Variants of a minibinder against bacterial adenylyl-sulfate kinase

The target was a bacterial adenylyl-sulfate kinase.

Target sequence: MDGRLYWITGLSGAGKTTIGNLLYTYLKGKYPNTVIFDGDALRQAFGNDLGYSAEDRFQCAMRYARLCRLLVEQDIHVVCCTISMFDQVREWNRRNIENYSEIYIEVPLAVLEERNQKNLYRDVKDGKREDVVGMDLKLQLPENPDIRLVNDGTRTPEEMCQVLIGELAKERQ

Starting binder sequence: GLAELKAEYQRLMKEADAETKPLIEENLTVEVMLRHPLSGKKRKAYQKRYEQLDRMFNKSKGYYKKKMAKVKAKIDAAEAAQ

Computed backbone of the complex, before any changes:
Amino acid sequence: MDGRLYWITGLSGAGKTTIGNLLYTYLKGKYPNTVIFDGDALRQAFGNDLGYSAEDRFQCAMRYARLCRLLVEQDIHVVCCTISMFDQVREWNRRNIENYSEIYIEVPLAVLEERNQKNLYRDVKDGKREDVVGMDLKLQLPENPDIRLVNDGTRTPEEMCQVLIGELAKERQ
Amino acid sequence: GLAELKAEYQRLMKEADAETKPLIEENLTVEVMLRHPLSGKKRKAYQKRYEQLDRMFNKSKGYYKKKMAKVKAKIDAAEAAQ
């Protein structure tokens, strides 16, 4: 089987789509049967019927996973750029998709803090929550991705993609 | 007419998504910050921001769910009359 899933995950702003497009271009040159998905495009393809609650995001992630498997089983190379950070989804991918590369683009904590610092103290309303915060599926960061790419701003997207390509070549050995 | 109702439903969905998506994206980042060692002052600040974003998300979700349900009922009624 020649098809493979390249599951690129990370927070918003981590560079998933930028790196994903570069990887897609590289793969398309080698494998004519190559496609790319991102979360926004996939939501649109499914008719925008799910919102952004944790339950809906999990349902989206499972839809994407199942669609990706269907394509990989037909010898298609699938680059899928998604936040979709649920252990259950990644475990499903690893169990059910033989050629699966889990790629986590990590933004270092210091960079995340710097980016978010302006929002942290923005317009705080005095209201108190009287109810327990609604139970959403909590963010589950990949602890053991196949490839961890650190995006600290010191490399160009092209340099990062070259690192990714090198790591993928090692993985296939 | 039915076409206008379907267009209104789609417009409400787009508005809801535009309002809620950035709230969730920021809240996911805040959640990452809370999983790491923080000073007590920073932890309290991130926890407060998390709760604020969650409240804003739930308020927006509730508002659009209610408005969209009303439009959907009108669409269903119009389709049943055909």

All structures and outcomes below were predicted by a structural model and remain unverified by experiment.

Versus the starting design, Glu26→Leu with Tyr46→Ile was predicted to bind worse. Binder Glu26 had rested against target Asn119, and binder Tyr46 against the neighbouring Leu120. The variant could not be placed reliably on the target, so its contacts were unknown, and neither change could be singled out. The starting sequence remained the working design.

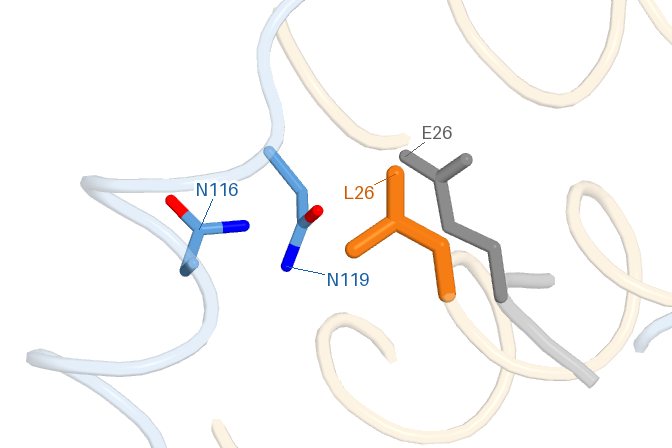
Glu26→Leu near target Asn116 and Asn119, with the old side chain in gray, the new one in orange and target residues in blue. Only one of the repeated predictions is pictured each time, with dashes for its possible hydrogen bonds; some don't hold up in repeat predictions, and the text doesn't count them.

The Ala45→Val, Tyr46→Lys variant looked like a far worse binder than the working design in the model. Both original residues had touched target Leu120, and the alanine also met target Tyr121. No dependable binding mode emerged. The branched valine may have crowded this patch, or the charged lysine may have covered the leucine poorly.

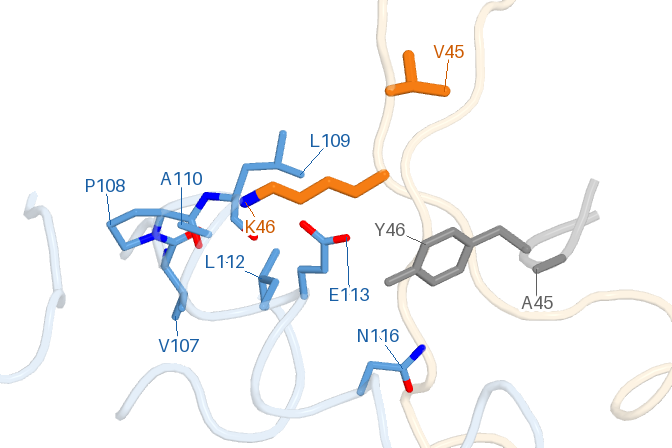
Ala45→Val and Tyr46→Lys, overlaid on the earlier design's pose, near target Leu109, Leu112, Glu113 and Asn116.

With Ile24→Met and Glu51→Leu, the binder was predicted to engage the target far more readily. Met24, on the binder's first helix, kept the isoleucine's contacts with target Tyr52 and Arg57. On the second helix, Glu51 had lacked a stable partner, whereas Leu51 settled against target Val132 and Met135. Covering that nonpolar patch plausibly drove the gain, although the leucine was not tested alone. Binder Glu31, Leu34 and Gln47 also gained contacts along the same target loop. Both changes were carried forward.

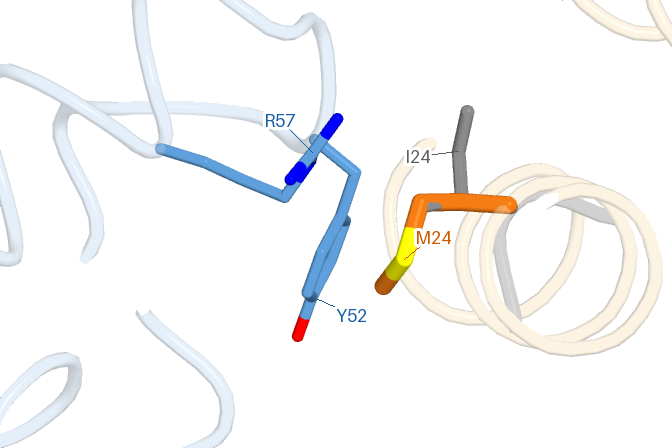
Ile24→Met beside target Tyr52 and Arg57.

In predicted binding, the Asp17→Ser, Glu25→Pro variant was severely impaired. Binder Asp17 had lain against target Tyr52, and binder Glu25 had hydrogen-bonded to target Ser12. The model found no convincing placement for the variant. Proline cannot reproduce that side-chain bond and tends to distort helices, making it a likely cause, though the serine may have contributed.

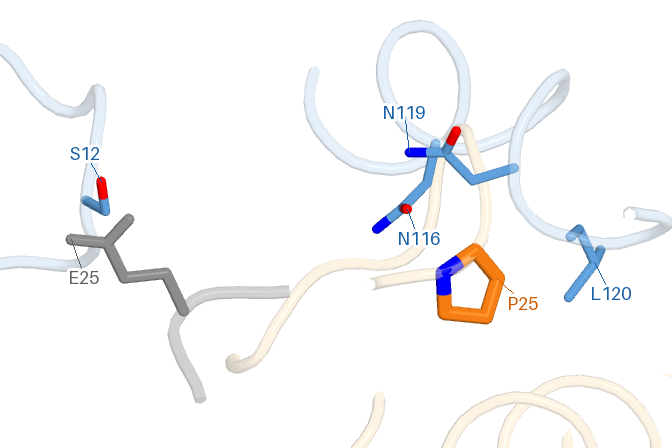
Glu25→Pro, overlaid on the earlier design's pose, near target Ser12, Asn116, Asn119 and Leu120.

Versus the working design, Asp17→Asn with Leu28→Gln was predicted to bind better. Binder Asn17 stayed against target Tyr52 and added a hydrogen bond to the backbone of target Leu50, perhaps because an amide can donate a bond where a carboxylate cannot. Binder position 28 shifted from target Ile83 to Leu139. Nearby, binder Thr29 gained a hydrogen bond to target Asn116, while some nonpolar contacts were lost. Both changes were kept.

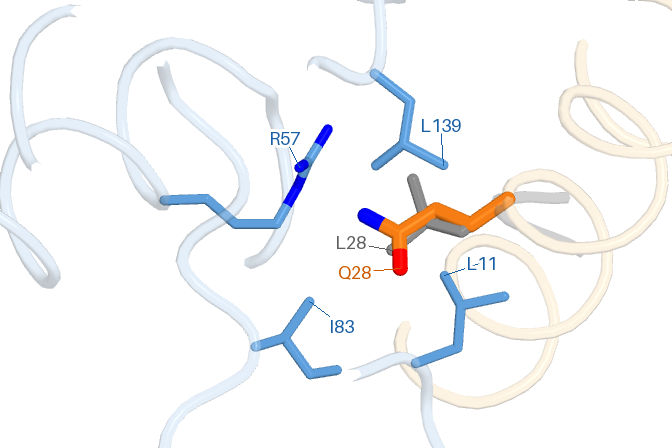
Leu28→Gln among target Leu11, Arg57, Ile83 and Leu139.

The modelled Glu25→Ile, Arg55→Met variant looked like neither a better nor a worse binder than the working design. Binder Ile25 still touched target Ser12 but gave up the hydrogen bond. Binder Met55 reached target Asp126, where the arginine had made no lasting contact. Losses and gains may have cancelled, and neither change was adopted.

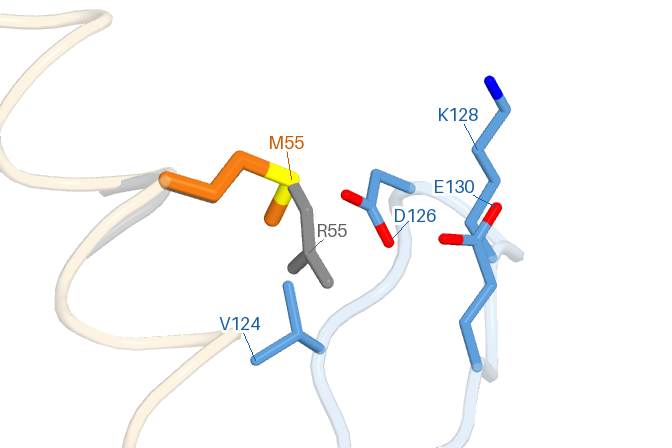
Arg55→Met near target Val124, Asp126, Lys128 and Glu130.

After Val30→Glu and Asp54→Leu, the binder was expected to bind far less readily. Binder position 30 only grazed the target before and after, while Leu54 made a new contact with target Leu137. However, binder Glu31 lost its packing against target Leu137 and Leu139, and binder Thr29 its bond to target Asn116. The added nonpolar contact may have come at the expense of the established fit.

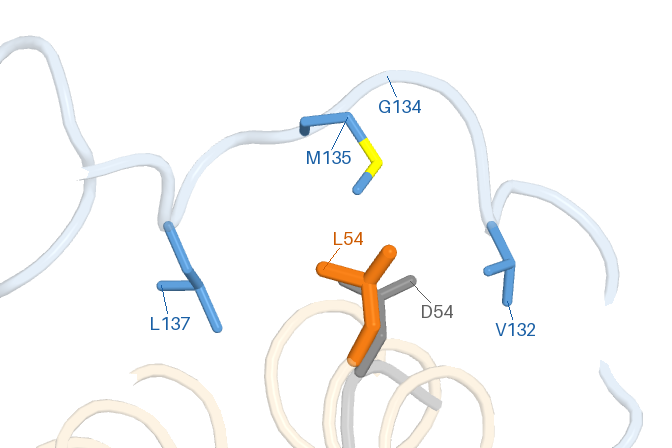
Asp54→Leu near target Val132, Gly134, Met135 and Leu137.

As for binding, the Gln28→Asp, Arg55→Lys variant was computed to be essentially unchanged. Binder Asp28 stayed on target Leu139 and formed a salt bridge with target Arg57, while binder position 55 remained without a regular partner. The bond from binder Thr29 to target Asn116 disappeared, possibly offsetting the new charge pair. The working design was retained.

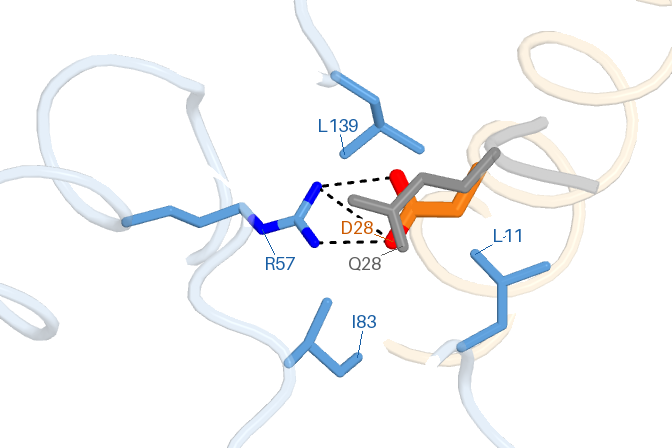
Gln28→Asp among target Leu11, Arg57, Ile83 and Leu139.

Compared with the working design, Ala16→Met with Lys61→Asp bound better in the model. Binder Met16 only brushed target Gly51, and binder position 61 traded a glancing contact with target Ser53 for a place near the like-charged target Asp56. These contacts did not explain the gain. It may have been indirect, since binder Val32, Leu34 and Lys48 picked up target Leu141, Leu137 and Glu130, respectively. Both changes entered the working design.

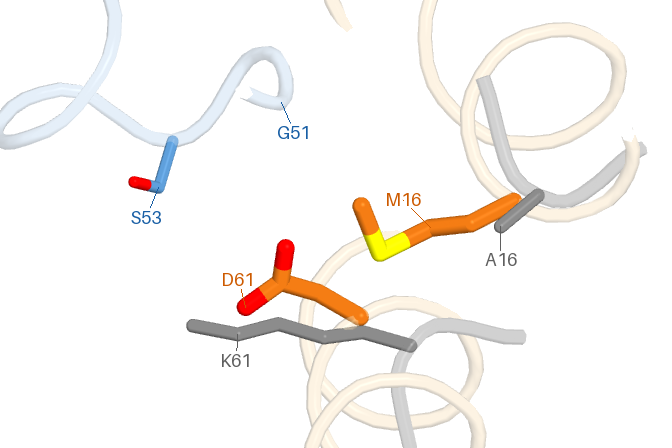
Lys61→Asp and Ala16→Met with target Gly51 and Ser53.

The Thr20→Val, Arg35→Asp variant appeared, by prediction, to be a worse binder than the working design. Binder Val20 sat more firmly on target Tyr52. Binder Arg35, however, had lain along target Leu139 and hydrogen-bonded to its backbone, and the aspartate did neither, probably because it lacks arginine's reach and donor groups. Binder Leu51 also lost target Met135.

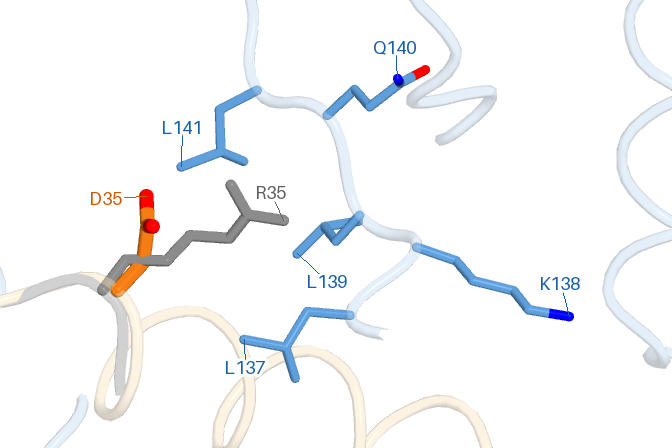
Arg35→Asp beside the target stretch from Leu137 to Leu141.

With Tyr50→Glu and Lys65→Tyr, the modelled binder engaged the target far less readily. Binder Tyr50 had covered target Met135 and Leu137 while hydrogen-bonding to the backbone of the intervening Asp136. Binder Lys65 had made a hydrogen bond to target Ser53 and a salt bridge with target Asp56. Neither replacement held a stable contact, so the second helix apparently lost two separate footholds.

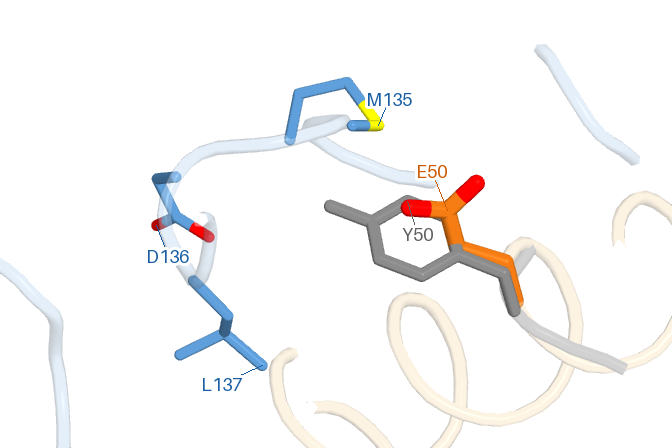
Tyr50→Glu beside target Met135, Asp136 and Leu137.

Predicted binding of the Gln47→Lys, Lys48→Arg variant was about the same. Binder Lys47 kept target Met135 but not Val132, and binder Arg48 only skimmed target Glu130, against which the lysine had packed. These long polar side chains seemed to be adequate substitutes despite the thinner contacts, but they were not carried forward.

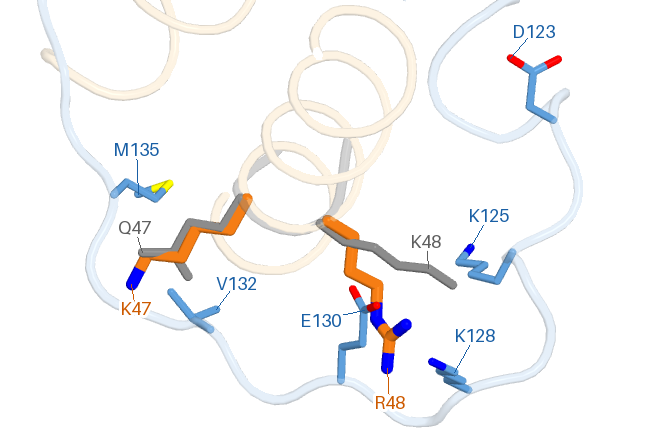
Lys48→Arg and Gln47→Lys near target Glu130, Val132 and Met135.

Versus the working design, Met16→Ser with Gln47→Met was expected to bind worse. Binder Ser16 lost the faint contact with target Gly51, and binder Met47 held target Met135 without Val132. The lysine at this position had shed the same contact at no evident cost. The decline may therefore have owed more to position 16, or to binder Lys65 losing its bonds to target Ser53 and Asp56.

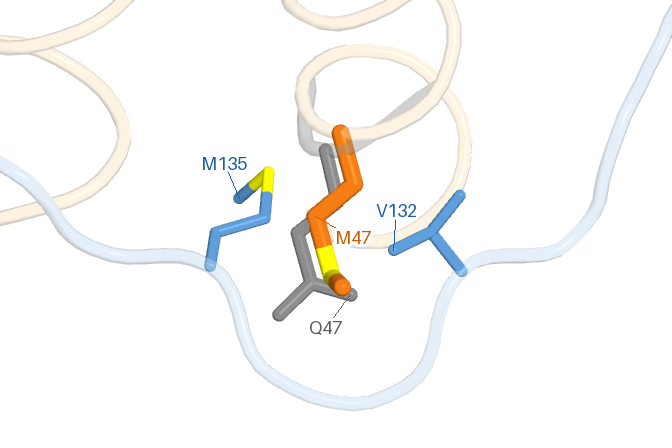
Gln47→Met beside target Val132 and Met135.

The Met13→Lys, Glu26→Gln variant looked like a far worse binder in the model. Binder Met13 had rested on target Asp49 and Leu50, whereas the lysine turned to target Asn48 and bonded to its backbone. Binder Gln26 did not maintain the glutamate's contact with target Asn119. The new hydrogen bond apparently could not make up for these losses and others along the second helix.

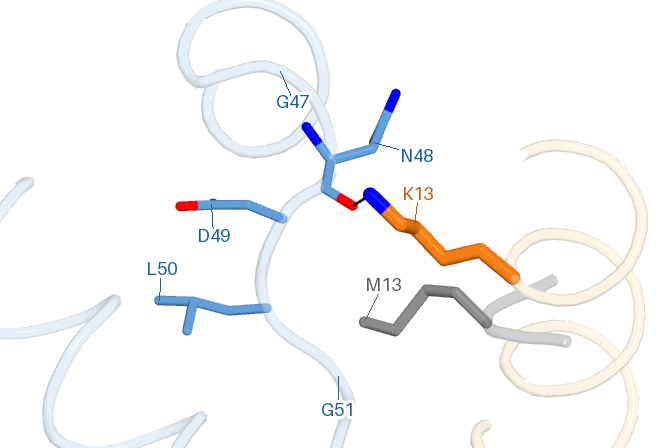
Met13→Lys beside the target loop from Gly47 to Gly51.

After Lys42→Asn and Gln52→Asn, the binder was predicted to bind much as before. Binder position 42 exchanged a salt bridge with target Glu113 for a hydrogen bond to target Tyr121. Binder Asn52 hydrogen-bonded to target Asp123, which the glutamine had scarcely reached. The new polar contacts may have compensated for the bridge, and the working design stood.

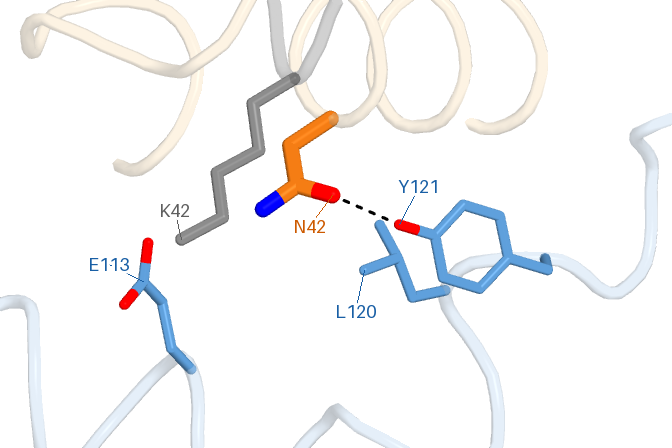
Lys42→Asn near target Glu113, Leu120 and Tyr121.

In computed binding, the Gln28→Asn, Thr29→Ile variant was effectively unchanged. The binder's shorter Asn28 kept target Leu139 but lost Leu11. Binder Ile29 replaced the hydrogen bond to target Asn116 with packing against that residue and target Leu112, suggesting that nonpolar contact could stand in for the bond. Neither change was kept.

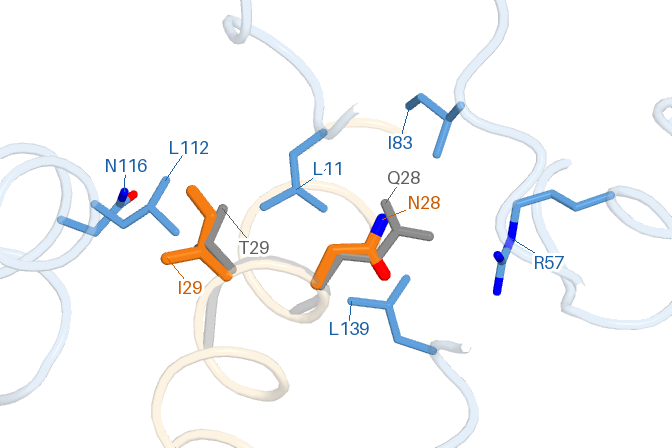
Gln28→Asn and Thr29→Ile near target Leu11, Leu112, Asn116 and Leu139.

Relative to the working design, Thr20→Ile with Glu31→Trp was predicted to bind far worse. Binder Ile20 leaned on target Tyr52, and binder Trp31 still covered target Leu137, Lys138 and Leu139. The glutamate's hydrogen bonds to the backbone of the latter two were gone, however, and binder Val32 lost target Leu112 and Leu141. A bulky ring was probably a poor substitute for a hydrogen-bond acceptor, although position 20 may have shared the cost.

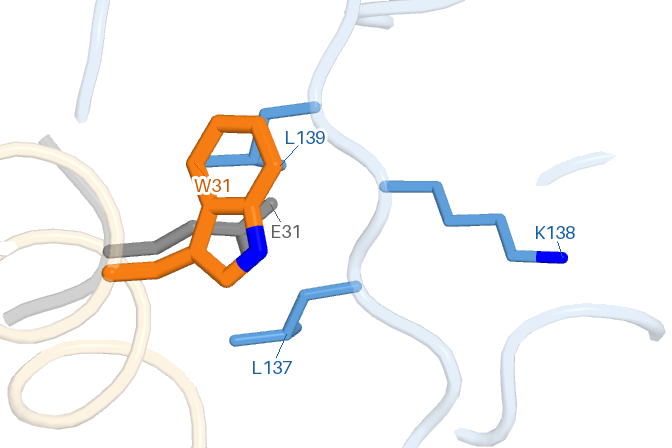
Glu31→Trp beside target Leu137, Lys138 and Leu139.

The Glu31→Asp, Tyr50→Trp variant looked neither better nor worse than the working design in predicted binding. Binder Asp31 preserved the backbone bonds to target Lys138 and Leu139, consistent with a preference for a carboxylate there. Binder Trp50 lost the bond to target Asp136 but lay against target Met135 and Lys138, and binder Asp54 gained a salt bridge to that lysine. The changes were not adopted.

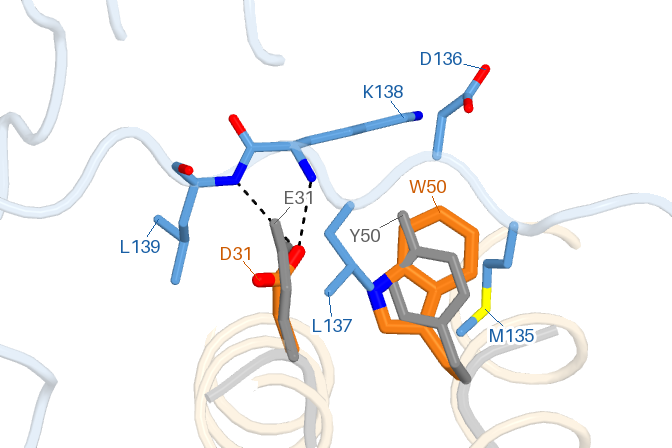
Glu31→Asp and Tyr50→Trp along the target stretch from Met135 to Leu139.

The best design overall carried Ala16→Met, Asp17→Asn, Ile24→Met, Leu28→Gln, Glu51→Leu and Lys61→Asp. Its interface was modelled with confidence, and it was predicted to bind far better than the start.

Final binder sequence: GLAELKAEYQRLMKEMNAETKPLMEENQTVEVMLRHPLSGKKRKAYQKRYLQLDRMFNKSDGYYKKKMAKVKAKIDAAEAAQ

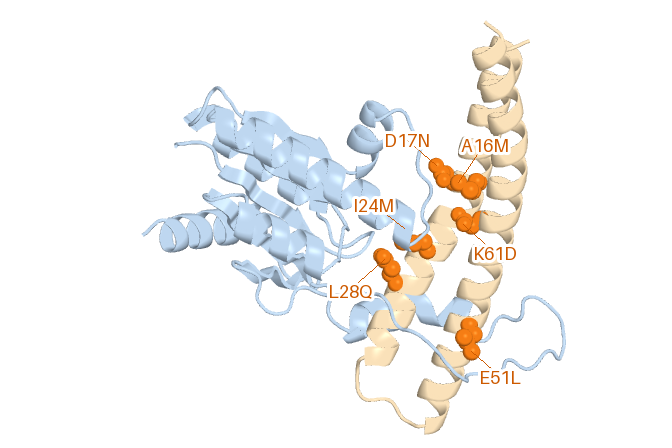
The whole final complex, with the target in pale blue, the binder in pale orange and side chains that differ from the start as orange spheres.

Because the changes came in pairs, preferences at single positions remained inferences. Along the target loop from Val132 to Leu141, the predictions favored nonpolar cover combined with hydrogen bonds to the backbone. In the binder, this meant leucine at 51, an aromatic ring at 50, a carboxylate at 31 and arginine at 35. Around target Leu50 to Arg57, they favored a binder with methionines at 13 and 24, an amide at 17 and lysine at 65. Binder Ala45 and Tyr46 covered target Leu120, and binder Glu26 met target Asn119. The binder's Lys21, paired with target Asp40, and its Val32 and Met33, set against target leucines, also supported the interface but were never varied.

The predictions tolerated some variety at binder positions 28, 29, 42, 48, 52 and 55. They disfavored variants that put proline in the first helix, placed a charge at 13, 30, 46 or 50, or removed the bonds made by 31 or 35 to the target backbone. Variants with extra nonpolar contact at 20 or 54 also fared worse, which suggested that a new contact was worth adding only if the main existing ones survived.